A nanobody against a Bradyrhizobium DUF6894 protein

A tyrosine flanked by acidic residues stands out on one loop of the target, a DUF6894 domain-containing protein from Bradyrhizobium. The site extends from this loop across a strand to a helix, and the binder is a nanobody (VHH).

Target sequence: MPRYFFHVTHKRRELDREGYELPDEHAAWKEATVTAGQILQGLHGKLTPDREWRIEVVDESRNTLYVLRINAEKRT

Starting nanobody: QLQLVESGGGLVQAGGSMRLSCAASRNVDFLYMGWHRQAPGKQRELVAKILGSITYYADSVKGRFTISRDNTKNTVYLQMNSLKVEDTAVYYCAAVTIDDLEDYWGQGTQVTVSS

In silico complex, binder last:
């Protein structure tokens, strides 16, 4: 089963060293969206405006398959 | 500071089952949580980890161990079935928090599997 790596950046980058076995890229994208939702929920009230957080989905060949980015912006 | 507190360890016969728990000392959401173990004279090894809804297991425990989490209690569990003598080790909970990406470790709980 293919292996996919989920690297998370908010204030600093957290590398996924072991990865996760998933059937295909589509399954990896689904899990990235689930994880992003959980992160956004967990950051409630702590998300710093004008600071990006992101999840990068990378395969065993080091190809970046997906990048999910969330930014917040304070307006006057 | 955040503290992780393991519980549930002890003595068990080979073929038996045991459930470990790891609770956070305060309400904190985790990016990922995992269980590591260290047998006497060996290096600490990753046993299982959970990110969101996906899980990883070391080959030596696949099919026997299950990691799960209860986000309402900030607790992660390790259900260990079909235990073997070679599963004897100190089991450590580890986690990375969402808001600062800091690594946290518990003090460990002893699991002893007797034949």
């Amino acid at each position: 089963m293919p292996r996919y790596f989920f690297h998370v950046t908010h204030k600093r980058r957290e590398l996924d060293r072991e990865g996760y076995e998933l059937p295909d890229e589509h399954a990896a994208w689904k899990e990235a969206t689930v994880t992003a939702g959980q992160i956004l929920q967990g950051l409630h009230g702590k998300l710093t405006p004008d600071r990006e957080w992101r999840i990068e989905v990378v395969d065993e060949s080091r190809n970046t398959l997906y990048v999910l980015r969330i930014n917040a912006e304070k307006r006057t | 500071q955040l503290q992780l507190v393991e519980s549930g360890g002890g003595l068990v016969q080979a073929g038996g089952s045991m459930r470990l728990s790891c609770a956070a000392s305060r309400n904190v959401d985790f990016l990922y949580m995992g269980w590591h173990r260290q047998a006497p004279g060996k290096q600490r090894e990753l046993v299982a980890k959970i990110l969101g809804s996906i899980t990883y297991y070391a080959d030596s425990v696949k099919g026997r161990f299950t990691i799960s989490r209860d986000n309402t209690k900030n607790t992660v569990y390790l259900q260990m079935n079909s235990l073997k003598v070679e599963d004897t080790a100190v089991y450590y909970c580890a986690a990375v928090t969402i808001d600062d990406l800091e690594d946290y470790w518990g003090q460990g709980t002893q699991v002893t599997v007797s034949s």

All structures and binding changes come from computed predictions of each variant's interface, not from measurement. Numbering is sequential along each chain and follows no antibody scheme.

In the starting model, the binder's CDR2 gathers around that tyrosine, target Y20. CDR1 meets the target's strand and helix, while CDR3 reaches the loops bearing target R12, E14 and K46. Each trial mutates the baseline, meaning the best design so far, and is compared with it.

1. The predicted effect of G52A on binding is favorable. The CDR2 glycine only grazes target Q38, whereas alanine rests against V34 and T35 on the target helix. Binder F30 also gains a backbone hydrogen bond to target Q38, and binder I98 reaches target Q38 and W53. The added methyl group probably fills a small gap beside the helix. G52A enters the baseline.

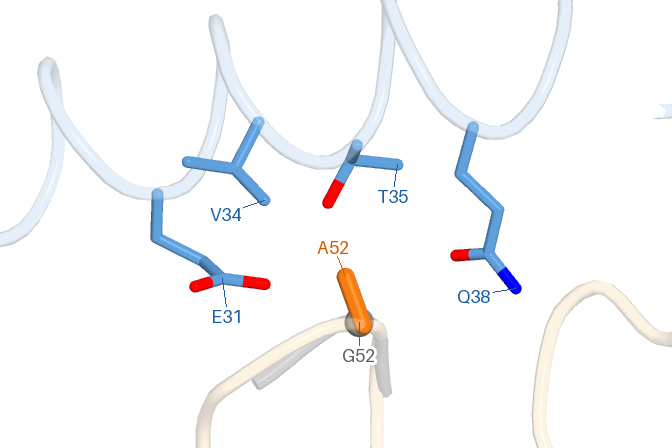
G52A near target E31, V34, T35 and Q38, with the old residue in gray, the new one in orange and the target's residues in blue. These views use one predicted model apiece and draw its polar contacts as dashes; the text follows the consensus of the predictions, so the two can differ.

2. Once Y56R is introduced, the nanobody is predicted to become a far weaker binder. The CDR2 tyrosine lies against target E18 and Y20, but the arginine variant cannot be placed reliably on the target. Although a positive charge might seem suited to this acidic loop, it apparently cannot replace the packing of a flat ring. The baseline keeps tyrosine.

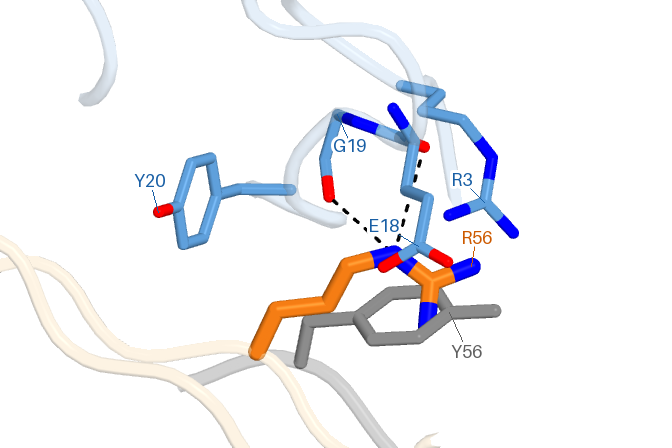
Y56R beside target R3, E18, G19 and Y20.

3. The L31I/I54T variant's modelled affinity appears about the same as the baseline's. In CDR1, residue 31 keeps target V8 but loses I39. In CDR2, threonine keeps target Y20 and E31, gives up F6 and L22, and adds a backbone hydrogen bond to E31. Binder L51 and A52 also engage target E31, while contacts with target Q38 lapse. Gains and losses may cancel, and neither mutation is kept.

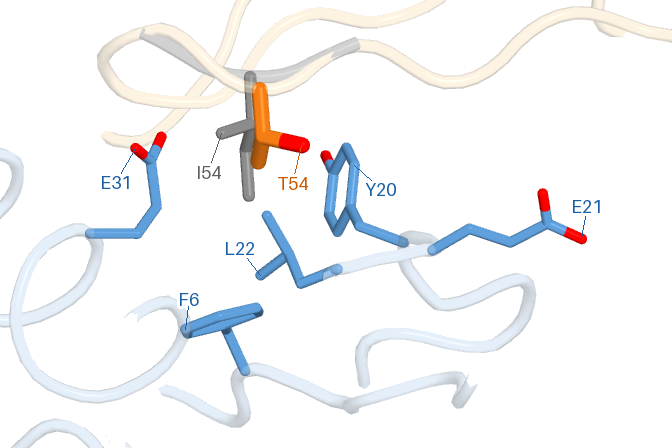
I54T among target F6, Y20, L22 and E31.

4. For Y56E, the computed effect on binding is strongly unfavorable. The binder gives up the ring that covers target E18 and Y20, and no dependable bound arrangement emerges. Glutamate probably both forfeits that packing and brings a negative charge toward target E18. The mutation is discarded.

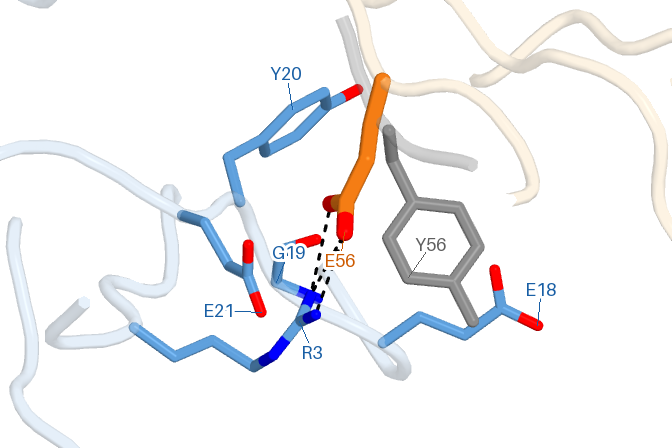
Y56E with target R3 and the loop from E18 to E21.

5. With K49D in place, the nanobody is expected to bind far more weakly. This CDR2 lysine forms salt bridges with target D16 and E18 and lies along E18 and Y20. The aspartate variant has no trustworthy pose, plausibly because a short acidic side chain turns attraction to the loop into repulsion. Lysine stays.

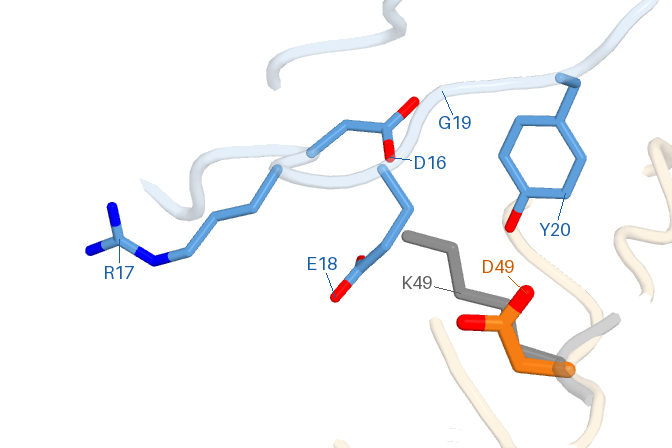
K49D laid onto the earlier design's pose, beside target D16, E18 and Y20.

6. Compared with the baseline, I54F/L101E seems to have a much lower predicted affinity. Phenylalanine retains target F6, Y20 and E31 but not L22. In CDR3, leucine sits against target V8, H10, R12 and W53, of which glutamate keeps only R12. The binder shifts, and its CDR1 loses contacts with target V8, I39 and Q38. Either a charge in a largely nonpolar patch or the bulk of the new ring could be responsible. Both mutations are dropped.

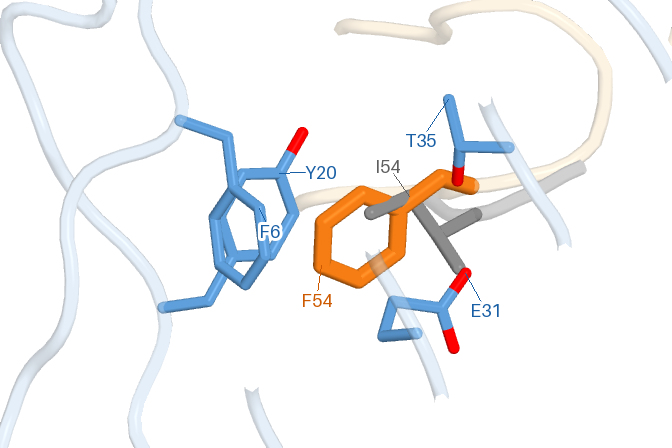
I54F near target F6, Y20, E31 and T35, with the old binder laid onto the new pose.

7. The prediction for Y56I is a strongly unfavorable change in binding. Tyrosine's contacts with target E18 and Y20 give way to a complex too uncertain to interpret. Isoleucine is nonpolar but branched, so hydrophobicity alone seems insufficient where a flat side chain meets this loop. The baseline is unchanged.

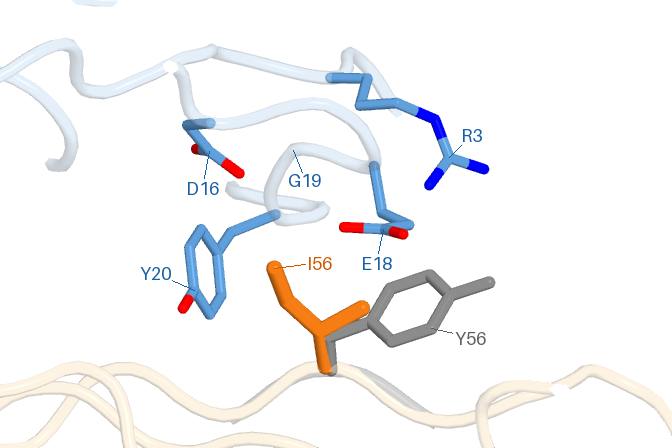
Y56I laid onto the earlier design's pose, near target D16, E18, G19 and Y20.

8. Once S53T is made, the nanobody becomes a tighter binder in the prediction. At this CDR2 position, serine and threonine both make backbone and side-chain hydrogen bonds to target E31. The differences arise next door, where binder L51 now touches E31 and binder A52 forms a backbone hydrogen bond to it. Threonine may subtly adjust the loop, but its own contacts do not explain the gain. S53T is carried forward.

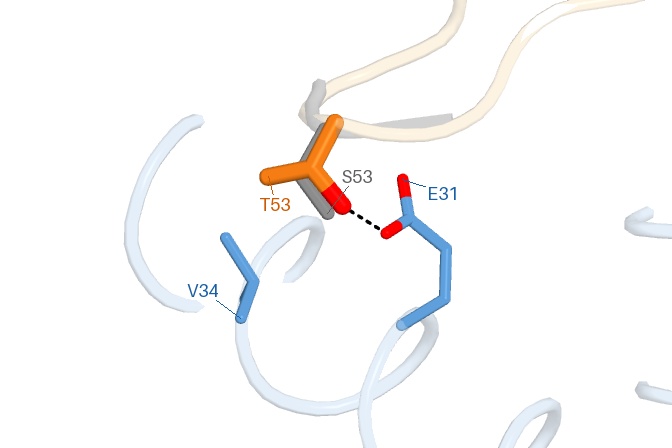
S53T next to target E31 and V34.

9. The I54M/D103R variant's computed affinity appears higher than the baseline's. Methionine touches the same target residues as isoleucine: F6, Y20, L22 and E31. In CDR3, an aspartate close to the like-charged target E14 becomes an arginine that forms a salt bridge with it, and binder E102 pairs with target R12. Binder K62 no longer lies near the positive target R3, while the contacts gained in trial 8 disappear. The charge reversal is the more evident explanation, but the trial does not separate the mutations. Both join the baseline.

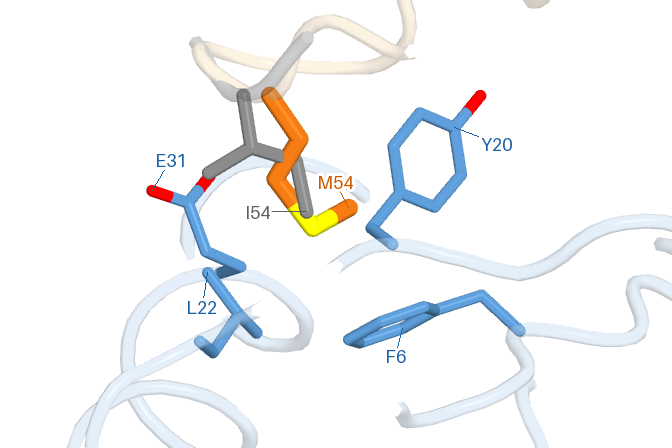
I54M among target F6, Y20, L22 and E31.

10. The modelled effect of K49T on binding is unfavorable. Threonine forms a hydrogen bond with target Y20 but loses lysine's packing and its salt bridges to target D16 and E18. A salt bridge gained between binder K62 and target E21 does not compensate. Together with K49D, this suggests that the acidic loop prefers a long, positive side chain here, so lysine remains.

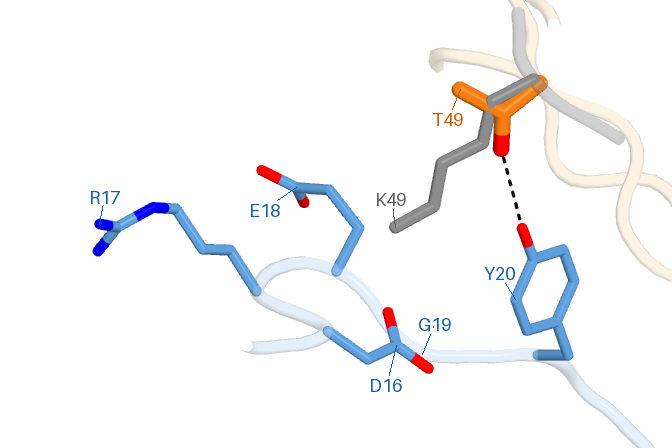
K49T beside the target loop from D16 to Y20.

11. After Y32I is introduced, the nanobody is expected to bind more tightly. Both the old and the new CDR1 side chain lean on target E14, so the direct contacts leave the gain unexplained. Elsewhere, binder K62 forms a salt bridge with target E21, and binder D100 makes a backbone hydrogen bond to target R12. The smaller residue may let the binder settle differently. Y32I is retained.

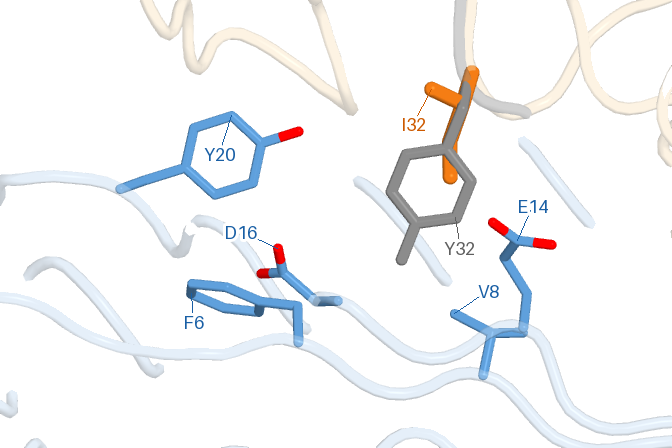
Y32I with target F6, V8, E14, D16 and Y20.

12. Seemingly, T53G leaves predicted affinity level with the baseline. Glycine loses the side-chain hydrogen bond to target E31 but preserves the backbone one. The hydroxyl therefore appears dispensable in this design, despite the earlier gain from S53T. The baseline keeps threonine.

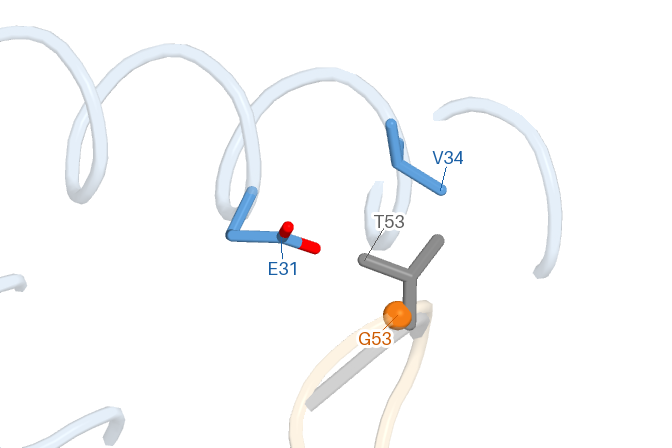
T53G next to target E31 and V34.

13. For D99W, the predicted effect on binding is essentially nil. The CDR3 aspartate forms a salt bridge with target K46, whereas tryptophan merely brushes target H10, L43 and W53. Either the salt bridge contributes little or these light contacts offset its loss. The mutation is not adopted.

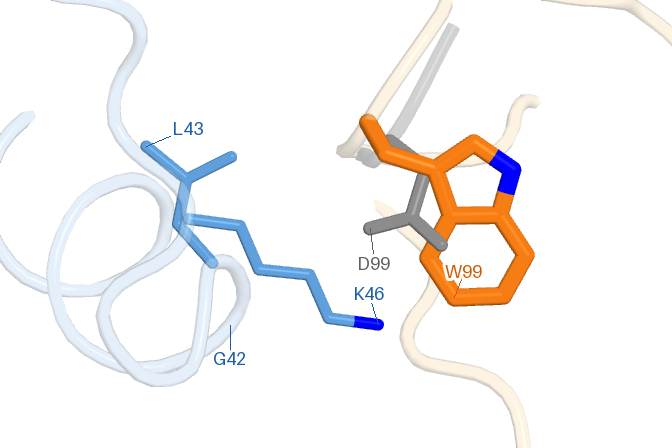
D99W near target G42, L43 and K46.

14. Once T53N is introduced, modelled binding is neither appreciably tighter nor weaker. Like glycine, asparagine keeps only the backbone hydrogen bond to target E31. Binder D100 loses its bond to target R12, and binder L101 its contact with target H10, at no evident cost. The result again suggests that this position can manage with its backbone contact alone. Threonine stays.

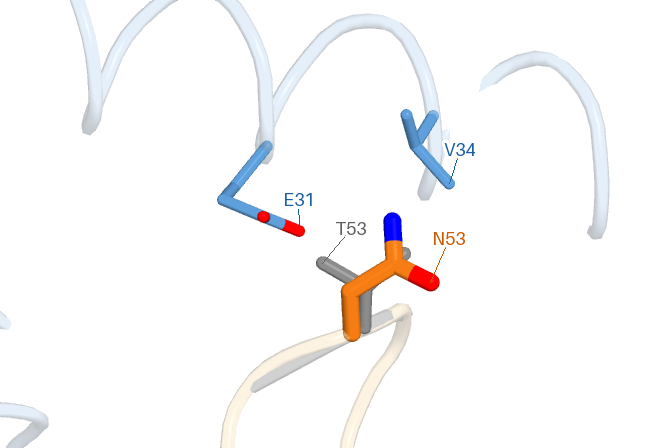
T53N beside target E31 and V34.

15. The Y56F variant's expected affinity appears about equal to the baseline's. Phenylalanine lies against target E18 and Y20 as tyrosine does, although the same CDR3 contacts lapse as in trial 14. Set against the arginine, glutamate and isoleucine results, this implies that the ring matters much more than its hydroxyl. The baseline stands.

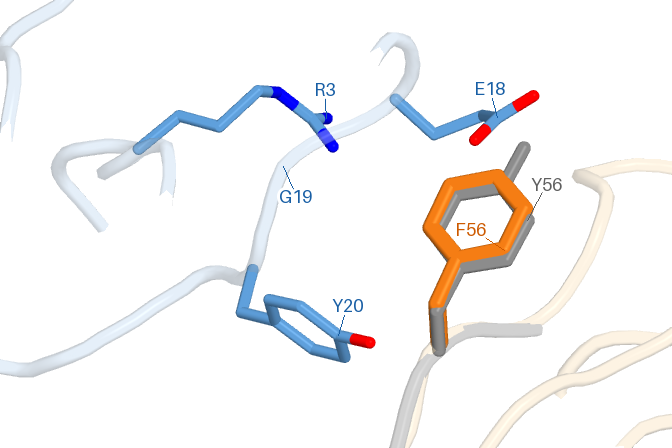
Y56F with target R3, E18, G19 and Y20.

16. The computed effect of Y56H on binding is roughly neutral. Histidine preserves the contacts with target E18 and Y20 and adds a hydrogen bond to the backbone of target G19, without a clear benefit. A smaller, more polar aromatic ring thus seems sufficient. Tyrosine is retained.

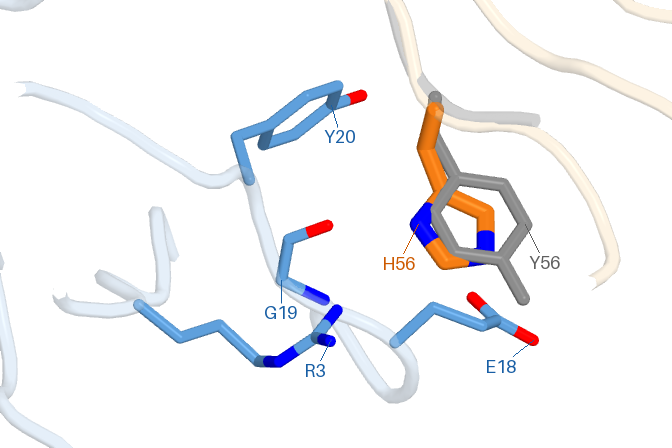
Y56H near target R3, E18, G19 and Y20.

The best design overall is the baseline reached in trial 11, Y32I/G52A/S53T/I54M/D103R. It is predicted to bind far better than the starting nanobody, and its interface is modelled with confidence.

Final nanobody: QLQLVESGGGLVQAGGSMRLSCAASRNVDFLIMGWHRQAPGKQRELVAKILATMTYYADSVKGRFTISRDNTKNTVYLQMNSLKVEDTAVYYCAAVTIDDLERYWGQGTQVTVSS

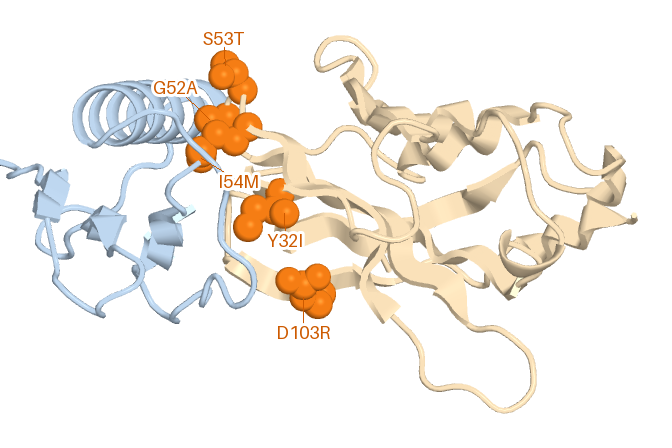
The whole final complex, with the target in pale blue, the binder in pale orange and side chains that differ from the start as orange spheres.

Against this target, the predictions most clearly favor a binder that meets the loop around target Y20 with both a positive charge and an aromatic ring. Binder K49 supplies the charge opposite target D16 and E18, where threonine does worse and aspartate far worse. At binder position 56, tyrosine, phenylalanine and histidine serve about equally, while arginine, glutamate and isoleucine are best avoided.

Along the target helix, the predictions favor alanine over glycine at binder position 52, facing target V34 and T35. Binder position 53 keeps a backbone hydrogen bond to target E31 with every residue tried. Threonine improves on serine there, yet glycine and asparagine match it in the later design. Near target E14, isoleucine is preferred to tyrosine at binder position 32. Arginine at binder position 103 complements the same glutamate, although its benefit is seen only together with methionine at 54, which lies on target F6, Y20 and L22.

Nonpolar binder residues cover much of the remaining site, with L31 on target V8 and I39, I98 on the helix, and L101 between target V8, R12 and W53. The predictions argue against combining glutamate at binder position 101 with phenylalanine at 54, whereas the salt bridge from binder D99 to target K46 appears replaceable.